Mutating a minibinder against an SRPBCC family protein

The target was an SRPBCC family protein from Actinomycetes.

Target sequence: MAVTRRVMRGVTPEAVFDVLRDGRTYADWVVGTRAIRVVEAGWPEPGTALHYTIGYGLLRKDDETRATAYEPGRRLEMEAKAWPAGSARIELRAEPVQDGTLVSIEEHPVRGFGALVHNPVLDLSIKIRNLETLRRLERQALRRA

Starting binder sequence: SLLEALLKSLNGPYGPEQFKYFLTNLMMIIEDYRDDGEDFEELFEIIIRAFEDMEEEFEEEEQ

Folding the sequences together gives this model.
Amino acid sequence: MAVTRRVMRGVTPEAVFDVLRDGRTYADWVVGTRAIRVVEAGWPEPGTALHYTIGYGLLRKDDETRATAYEPGRRLEMEAKAWPAGSARIELRAEPVQDGTLVSIEEHPVRGFGALVHNPVLDLSIKIRNLETLRRLERQALRRA
Amino acid sequence: SLLEALLKSLNGPYGPEQFKYFLTNLMMIIEDYRDDGEDFEELFEIIIRAFEDMEEEFEEEEQ
């Protein structure tokens, strides 16, 4: 399983987490998210969820992600449901570095068999998506800096 | 090599589903770039970076 990283120059961990804390922004930086239908009160406190619509062209699917751990300015962990393949744990981290913030995304399947089978086509797909997602997150964070 | 691993995976029993997943993610990004007027050079650079990262990870695992 791969970790995707981006150094966001001129961005503080606080600016990153200001974006993450605003559930409405996820339609602007998470690849494929077309709409945020509900931001549960208290997002991203553990146990709260975002309800969103993903899609491209005419295809649409309603789904949700639920926060499972939250350390302001440092870490947000979420569980996203992947129908019918189960779910994945997604962890975002922000660490201060010289002139900026290192932001990383780590994805773990929570179903056991999928974790044992190496699948480079899926890994490549996830890497491309998450590099683009981090590029978009940087833009959102810069607007708040 | 990464290319050999990709070809082996695509020739396996889940190749069509894996390729569909890959295309779906790529189409999501392309649609956003078109709709937002983004410069496609950014996407090309991201794709190249993804391949390079995976090649490095693959070589480290083979070592």
């Amino acid at each position: 399983m791969a970790v995707t990283r981006r150094v966001m120059r001129g961005v503080t961990p606080e600016a990153v987490f200001d974006v993450l804390r605003d559930g409405r922004t996820y339609a602007d930086w998470v690849v494929g998210t077309r709409a945020i239908r509900v931001v549960e009160a208290g997002w991203p406190e553990p146990g709260t969820a975002l309800h969103y619509t993903i899609g491209y062209g005419l295809l649409r699917k309603d789904d949700e992600t639920r926060a499972t751990a939250y350390e302001p300015g440092r870490r947000l962990e979420m569980e996203a449901k992947a129908w019918p393949a189960g779910s994945a744990r997604i962890e975002l981290r922000a660490e201060p570095v010289q002139d900026g913030t290192l932001v990383s995304i780590e994805e773990h399947p929570v179903r056991g068999f999928g974790a044992l089978v190496h699948n480079p086509v899926l890994d490549l797909s996830i890497k491309i998506r998450n590099l683009e997602t981090l590029r978009r997150l940087e833009r959102q964070a810069l607007r708040r800096a | 090599s990464l290319l050999e691993a990709l070809l082996k995976s695509l020739n396996g029993p889940y190749g069509p589903e894996q390729f569909k997943y890959f295309l779906t993610n790529l189409m999501m990004i392309i649609e956003d770039y078109r709709d937002d007027g983004e410069d496609f050079e950014e996407l090309f650079e991201i794709i190249i970076r993804a391949f390079e990262d995976m090649e490095e990870e693959f070589e480290e695992e083979e070592q």

All structures and outcomes here were predicted by computation, and none was measured.

Trial 1. The binder mutations Y21F/N25T/M28F were made on the reference, meaning the best design so far, here the starting one. Y21 had touched target L122 and S125 and hydrogen-bonded to R129; binder N25 had grazed target S125 and R129, and binder M28 had rested on target G32 and Y56. For predicted binding, the set was inconsequential. F21 traded the hydrogen bond for contact with target I126, T25 met target R129, and F28 added target V31 and G55. Extra packing may have offset the lost bond. The reference stayed.

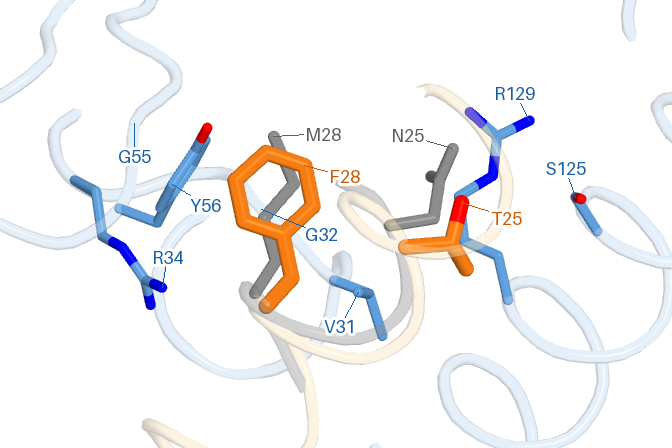
Binder M28F and N25T near target G32, Y56 and R129, with old side chains gray, new ones orange and target residues blue. Throughout, dashed lines are the polar contacts of just the one model drawn; only those that persist from model to model count as bonds in the text.

Trial 2. L6Q/Y33H/F51I changed all three binder helices. L6 had covered target P120, V121 and L124, Y33 had hydrogen-bonded to target E132 and R135, and F51 had touched target L124. Predicted binding went down, and the set was dropped. Q6 bonded to the backbone of target P120 but left L124, which I51 hardly reached, and H33 kept only target E132. Poorer coverage of a hydrophobic patch was a plausible cause.

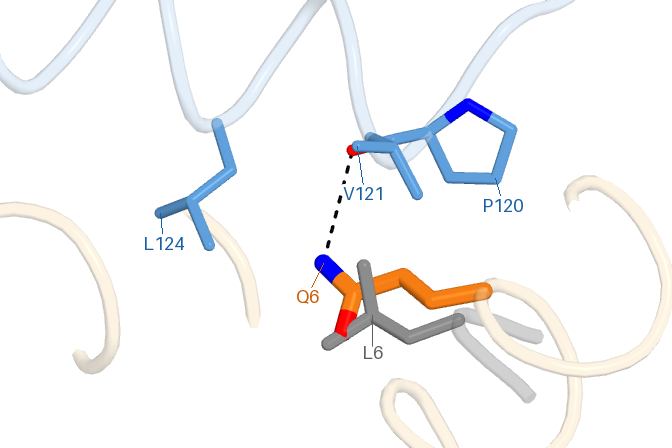
Binder L6Q beside target P120, V121 and L124.

Trial 3. Y21M/N25Y/Y33E altered helix 2, where Y21 had bonded to target R129, N25 had made little contact, and Y33 had bonded to target E132 and R135. The predicted outcome was a loss of affinity. M21 touched target A85 and L122, and Y25 reached target P84, S125 and R129. E33 formed a salt bridge with target R135 but sat near target E132, so repulsion between the acids may have contributed.

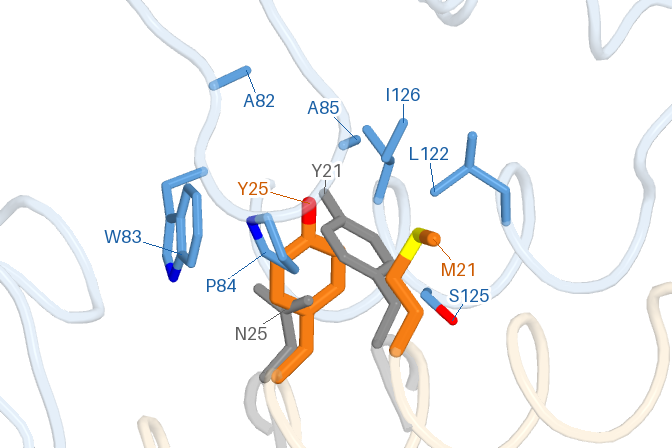
Binder Y21M and N25Y with target P84, A85, L122 and S125.

Trial 4. Before Q18V/D32Q/I46Y, Q18 had hydrogen-bonded to target N119, D32 had formed salt bridges with target R34 and R136, and I46 had lain against target I128, L131 and E132. Computed against the reference, the result was strongly negative for binding. V18 kept its packing without the bond, Q32 lost both bridges, and Y46 shifted from target I128 toward R135. The missing charge and the bulky ring were both reasonable suspects.

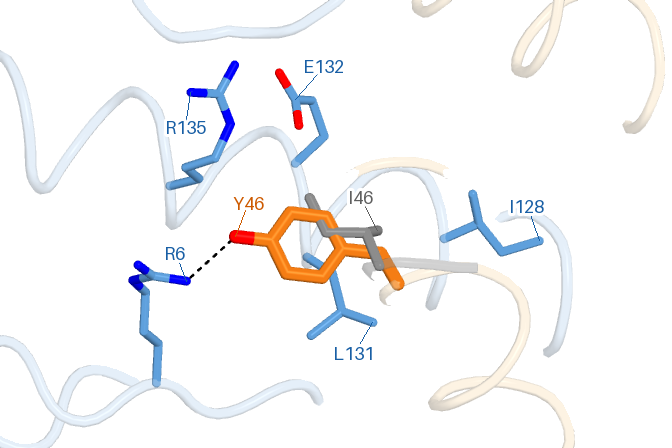
Binder I46Y among target I128, L131, E132 and R135.

Trial 5. Q18A/M28F/E31Q replaced Q18, the partner of target N119, and two residues lying on target Y56. E31 had also paired with target R34 and bonded to the backbone of G57. In silico, affinity was essentially unaltered, and the reference stayed. A18 touched only target V121, F28 only target Y56, and Q31 nearly left the interface. The lost polar contacts were apparently worth little, perhaps because water competes for such groups.

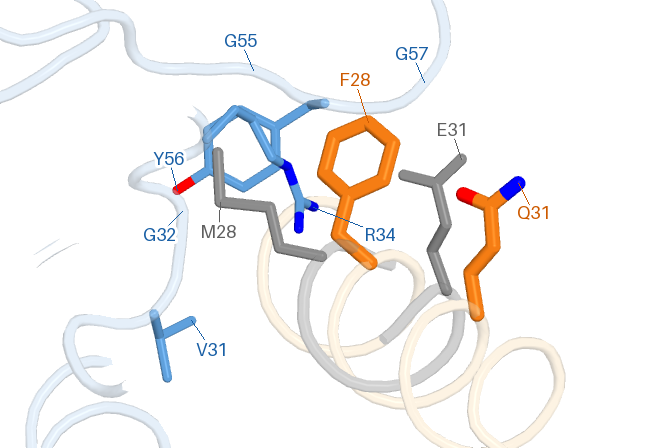
Binder M28F and E31Q near target R34, Y56 and G57.

Trial 6. In Q18V/E38Q/E61H, Q18 had bonded to target N119, loop residue E38 had paired with target R135 and R139, and E61 had lacked a lasting contact. Carrying these mutations, the modelled complex appeared about as stable as the reference, which was retained. V18 rested on target N119 and V121, Q38 hydrogen-bonded to target R135, and H61 stayed free. The tolerance of Q18V here pointed to D32Q or I46Y as the trouble in trial 4.

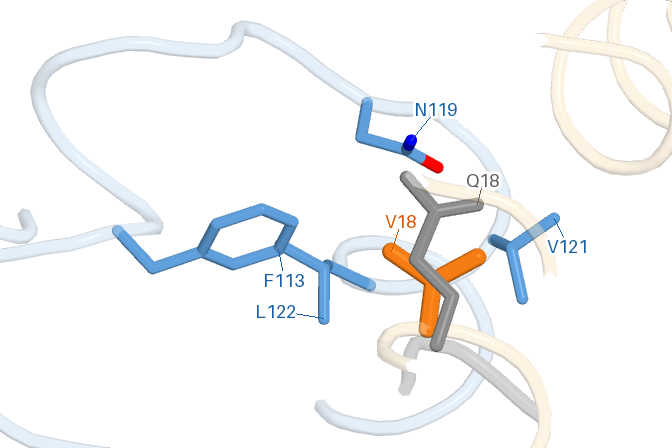
Binder Q18V beside target N119 and V121.

Trial 7. L6R/E42L/D53E changed L6 on target P120, V121 and L124, E42 at the fringe of target R135, and D53, paired with target K127. For predicted binding, the set was very harmful. R6 kept only target P120, and binder S9 lost its hold on target N119 and P120. L42 leaned on target R135, while E53 preserved the salt bridge. A charge placed on the hydrophobic patch seemed the likeliest cause.

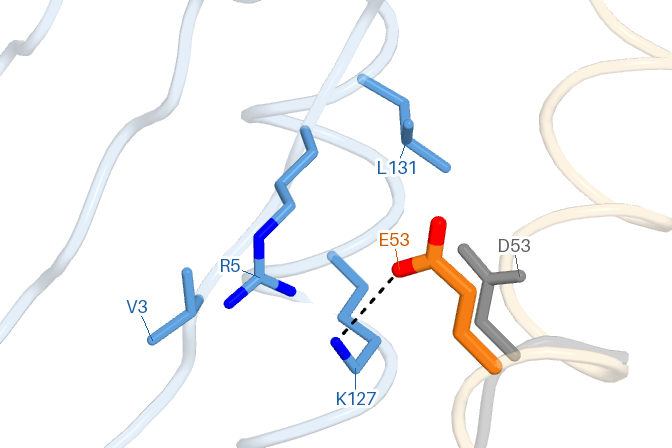
Binder D53E near target K127 and L131.

Trial 8. T24A/M28E/Y33R replaced two residues resting on target Y56 and the tyrosine bonded to target E132 and R135. Modelled binding went down. A24 and E28 kept the old contacts, while R33 paired with target E132 but approached the positive R135. Binder Y21 also lost its bond to target R129. Together with trial 3, this suggested that either charge at position 33 met a repelling neighbour.

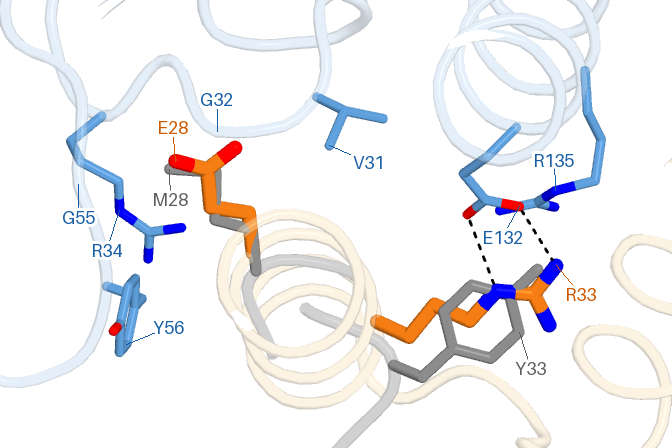
Binder M28E and Y33R with target G32, Y56, E132 and R135.

Trial 9. Before T24I/Y33I/F51Y, T24 had touched target Y56, Y33 target E132 and R135, and F51 target L124. The prediction was no real change in affinity, so the set was not kept. I24 added target W83 and P84, whereas I33 and Y51 made only glancing contact. Either the hydrogen bonds of Y33 were dispensable, or new packing compensated for them.

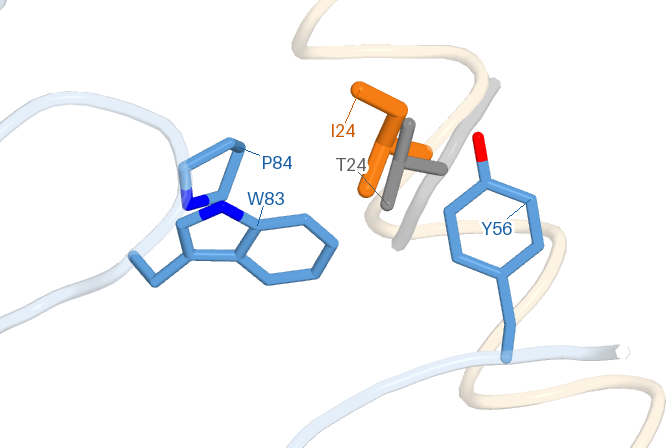
Binder T24I beside target Y56, W83 and P84.

Trial 10. L2Y/Q18A/Y21F changed L2, which had just brushed target P120, along with Q18 and Y21, bonded to target N119 and R129 respectively. Computed against the reference, the result was positive for binding, and this design became the new reference. Y2 lay against target P120 and hydrogen-bonded to its backbone, A18 touched target V121, and F21 settled among target P84, A85, F113, L122, S125 and I126. Q18A and Y21F had each appeared in neutral sets, so the gain may have come from Y2 or from the combination, with the small alanine perhaps letting the ring settle.

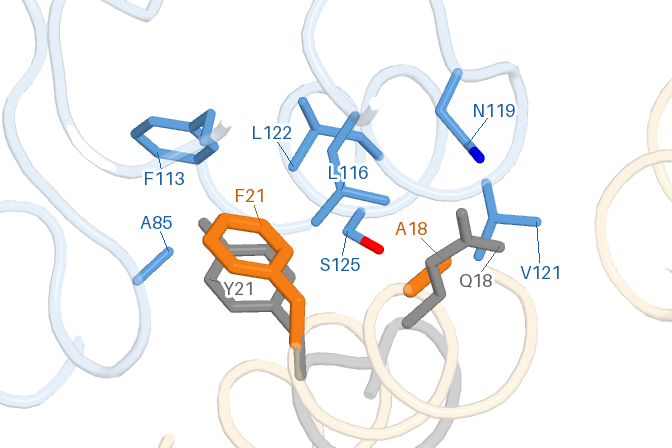
Binder Y21F and Q18A among target A85, F113, N119, V121 and L122.

Trial 11. Y14W/M27F/E31S was made on this new reference. Y14 had touched target A115, M27 target Y56, and E31 target R34, Y56 and G57. In silico, affinity hardly moved, and the set was left behind. W14 shifted to target L116, while F27 and S31 made no lasting contact. Binder F21 also lost target A85, F113 and I126, although binder F22 gained packing. Positions 27 and 31 seemed to contribute little.

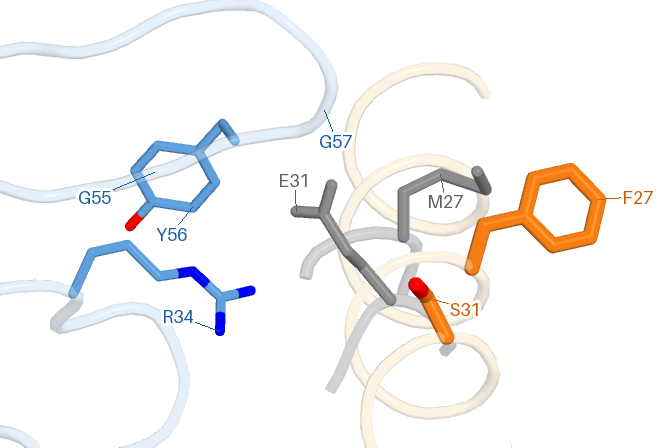
Binder E31S and M27F near target R34, Y56 and G57.

Trial 12. L10F/E31R/E57Q replaced L10, which had touched target V121, and two glutamates paired with target R34 and K127. With these mutations, the modelled complex appeared about as stable as the reference, which stayed. All three new side chains largely disengaged, but binder F19 and F22 moved onto target V121. These neighbours may have covered for the leucine, and neither salt bridge seemed essential.

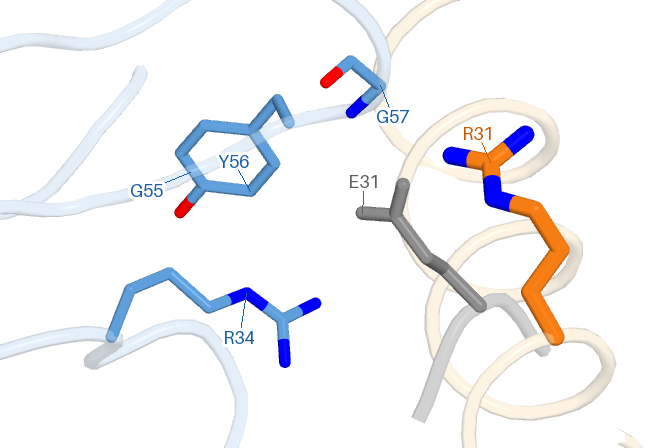
Binder E31R with target R34, Y56 and G57.

Trial 13. T24M/M27V/M28N changed three residues around target Y56, of which T24 and M28 had also reached target W83. For predicted binding, the set was inconsequential, and it was not adopted. M24 kept only target Y56, V27 lost contact, and N28 hydrogen-bonded to target R34 and the backbone of G55. The new bonds may have balanced the reduced packing.

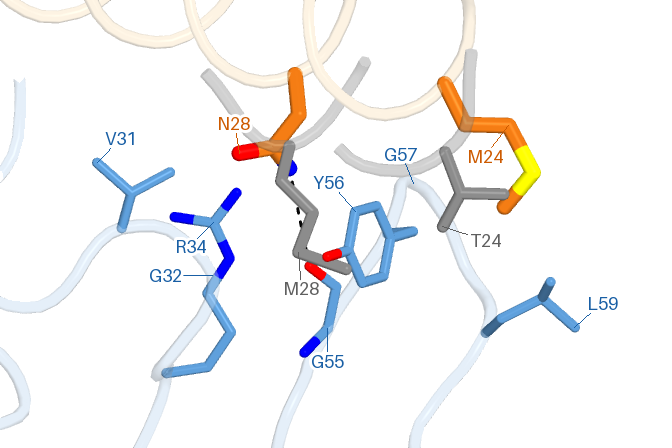
Binder M28N and T24M near target R34, G55 and Y56.

Trial 14. Before Y14F/F22E/E31D, Y14 had touched target A115, F22 had rested on target S125, and E31 had paired with target R34. Predicted binding went down. F14 and D31 largely lost contact, while E22 hydrogen-bonded to target S125. Since positions 14 and 31 had tolerated other changes, suspicion fell on F22E: hydrogen bonds often fail to repay the cost of stripping water from a carboxylate.

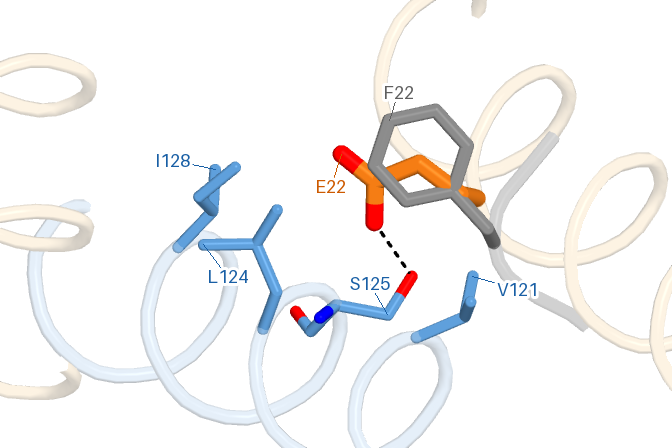
Binder F22E beside target V121, L124, S125 and I128.

Trial 15. L6F/A50W/E57W introduced three aromatic side chains. L6 had covered target P120, V121 and L124, A50 had sat against target K127 and I128, and E57 had paired with target K127. The predicted outcome was a large loss of affinity. F6 lost target P120, W50 kept only target I128, and W57 exchanged its salt bridge for packing. Binder S9 and I46 lost contacts too, suggesting that the added bulk disturbed closely fitted helices.

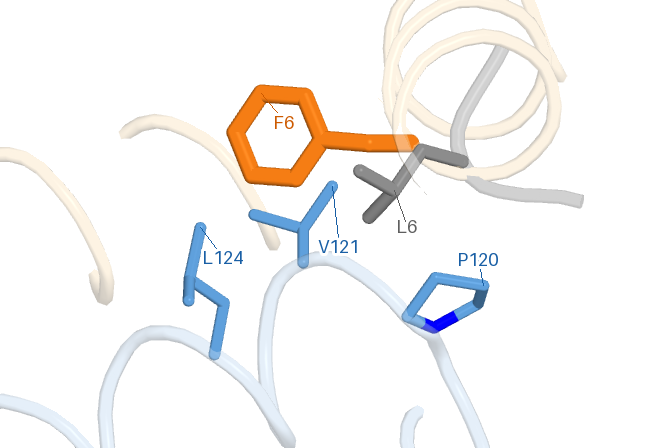
Binder L6F with target P120, V121 and L124.

Trial 16. In E17V/I29A/E31D, E17 had touched target L116, I29 target V31 and E132, and E31 target R34, Y56 and G57. Computed against the reference, the result was flat for binding, and nothing was carried forward. V17 moved to target F113, A29 scarcely reached target V31, and D31 kept the glutamate's contacts. New bonds, from binder D32 to the backbone of target G32 and from binder D35 to target R34, may have offset the lost packing.

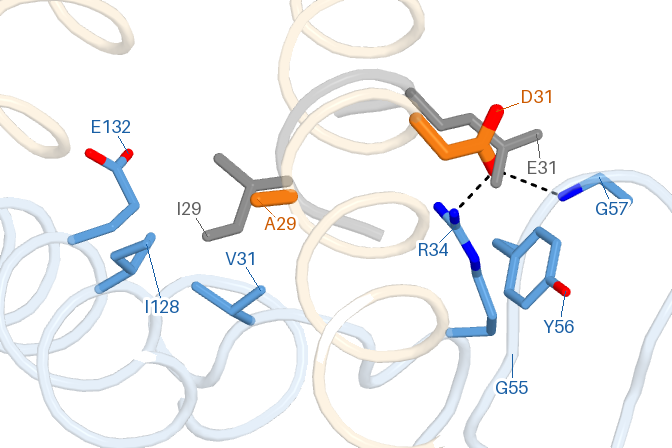
Binder E31D and I29A near target V31, R34, Y56 and E132.

Trial 17. K20R/I47V/F51Y changed I47, which had lain on target I128, and two residues that had only skimmed target P84 and L124. In silico, affinity was about the same, and the reference stood. R20 made no stable contact, V47 still met target I128, and Y51 remained marginal. These conservative mutations probably changed too little to matter.

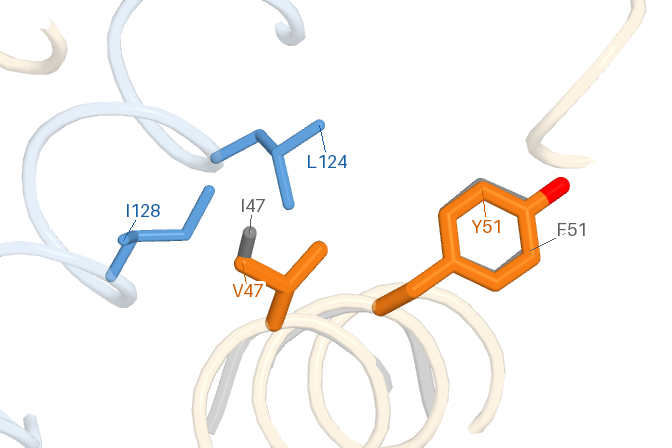
Binder I47V and F51Y beside target L124 and I128.

Trial 18. Before I29L/E42I/D53E, I29 had touched target V31 and E132, E42 had grazed target R135, and D53 had paired with target K127. Carrying these mutations, the modelled complex appeared more stable than the reference, and they were kept. L29 and E53 retained the same partners, I42 lay against target R135, and binder D32 gained a bond to the backbone of target G32. Nonpolar contact along the arginine may have helped, though no mutation was isolated. The similar E42L/D53E pair in trial 7 made L6R the more likely source of that loss.

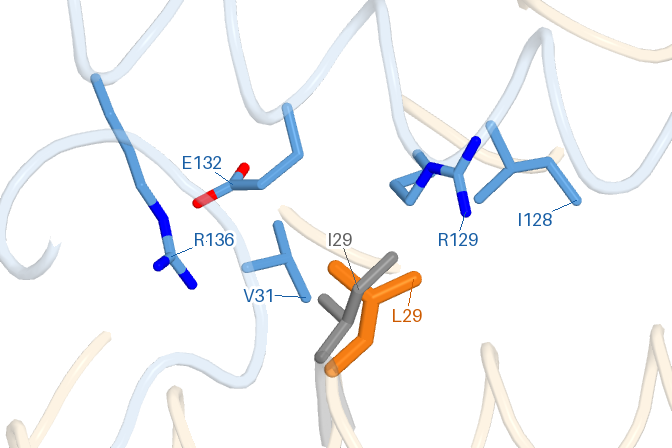
Binder I29L among target V31, I128 and E132.

The best design overall came from trial 18 and combined L2Y/Q18A/Y21F with I29L/E42I/D53E. It was predicted to bind better than the start, with a confidently modelled interface.

Final sequence: SYLEALLKSLNGPYGPEAFKFFLTNLMMLIEDYRDDGEDFEILFEIIIRAFEEMEEEFEEEEQ

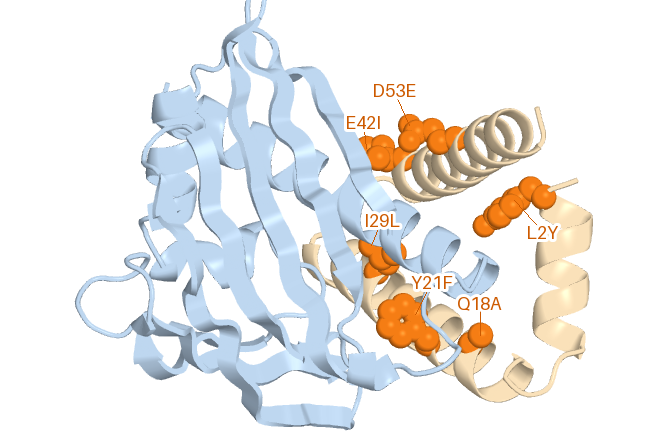
The whole final complex, with the target pale blue, the binder pale orange and side chains that differ from the start as orange spheres.

The predictions favored a close, largely hydrophobic fit along the target helix running from P120 to R139, although each lesson rested on mutations made in groups. On the binder, that meant leucine at 6 against target P120, V121 and L124, phenylalanines at 21 and 22, isoleucine at 46 and a small residue at 50. The gains came with tyrosine at 2, alanine at 18 and phenylalanine at 21, then leucine at 29, isoleucine at 42 and glutamate at 53. Among polar contacts, the predictions favored keeping aspartate at 32 between target R34 and R136, while binder positions 24, 27, 31 and 38 looked more permissive. They argued against polar or aromatic replacements at 6, an acid at 22, either charge at 33, and large rings at 46 or 50.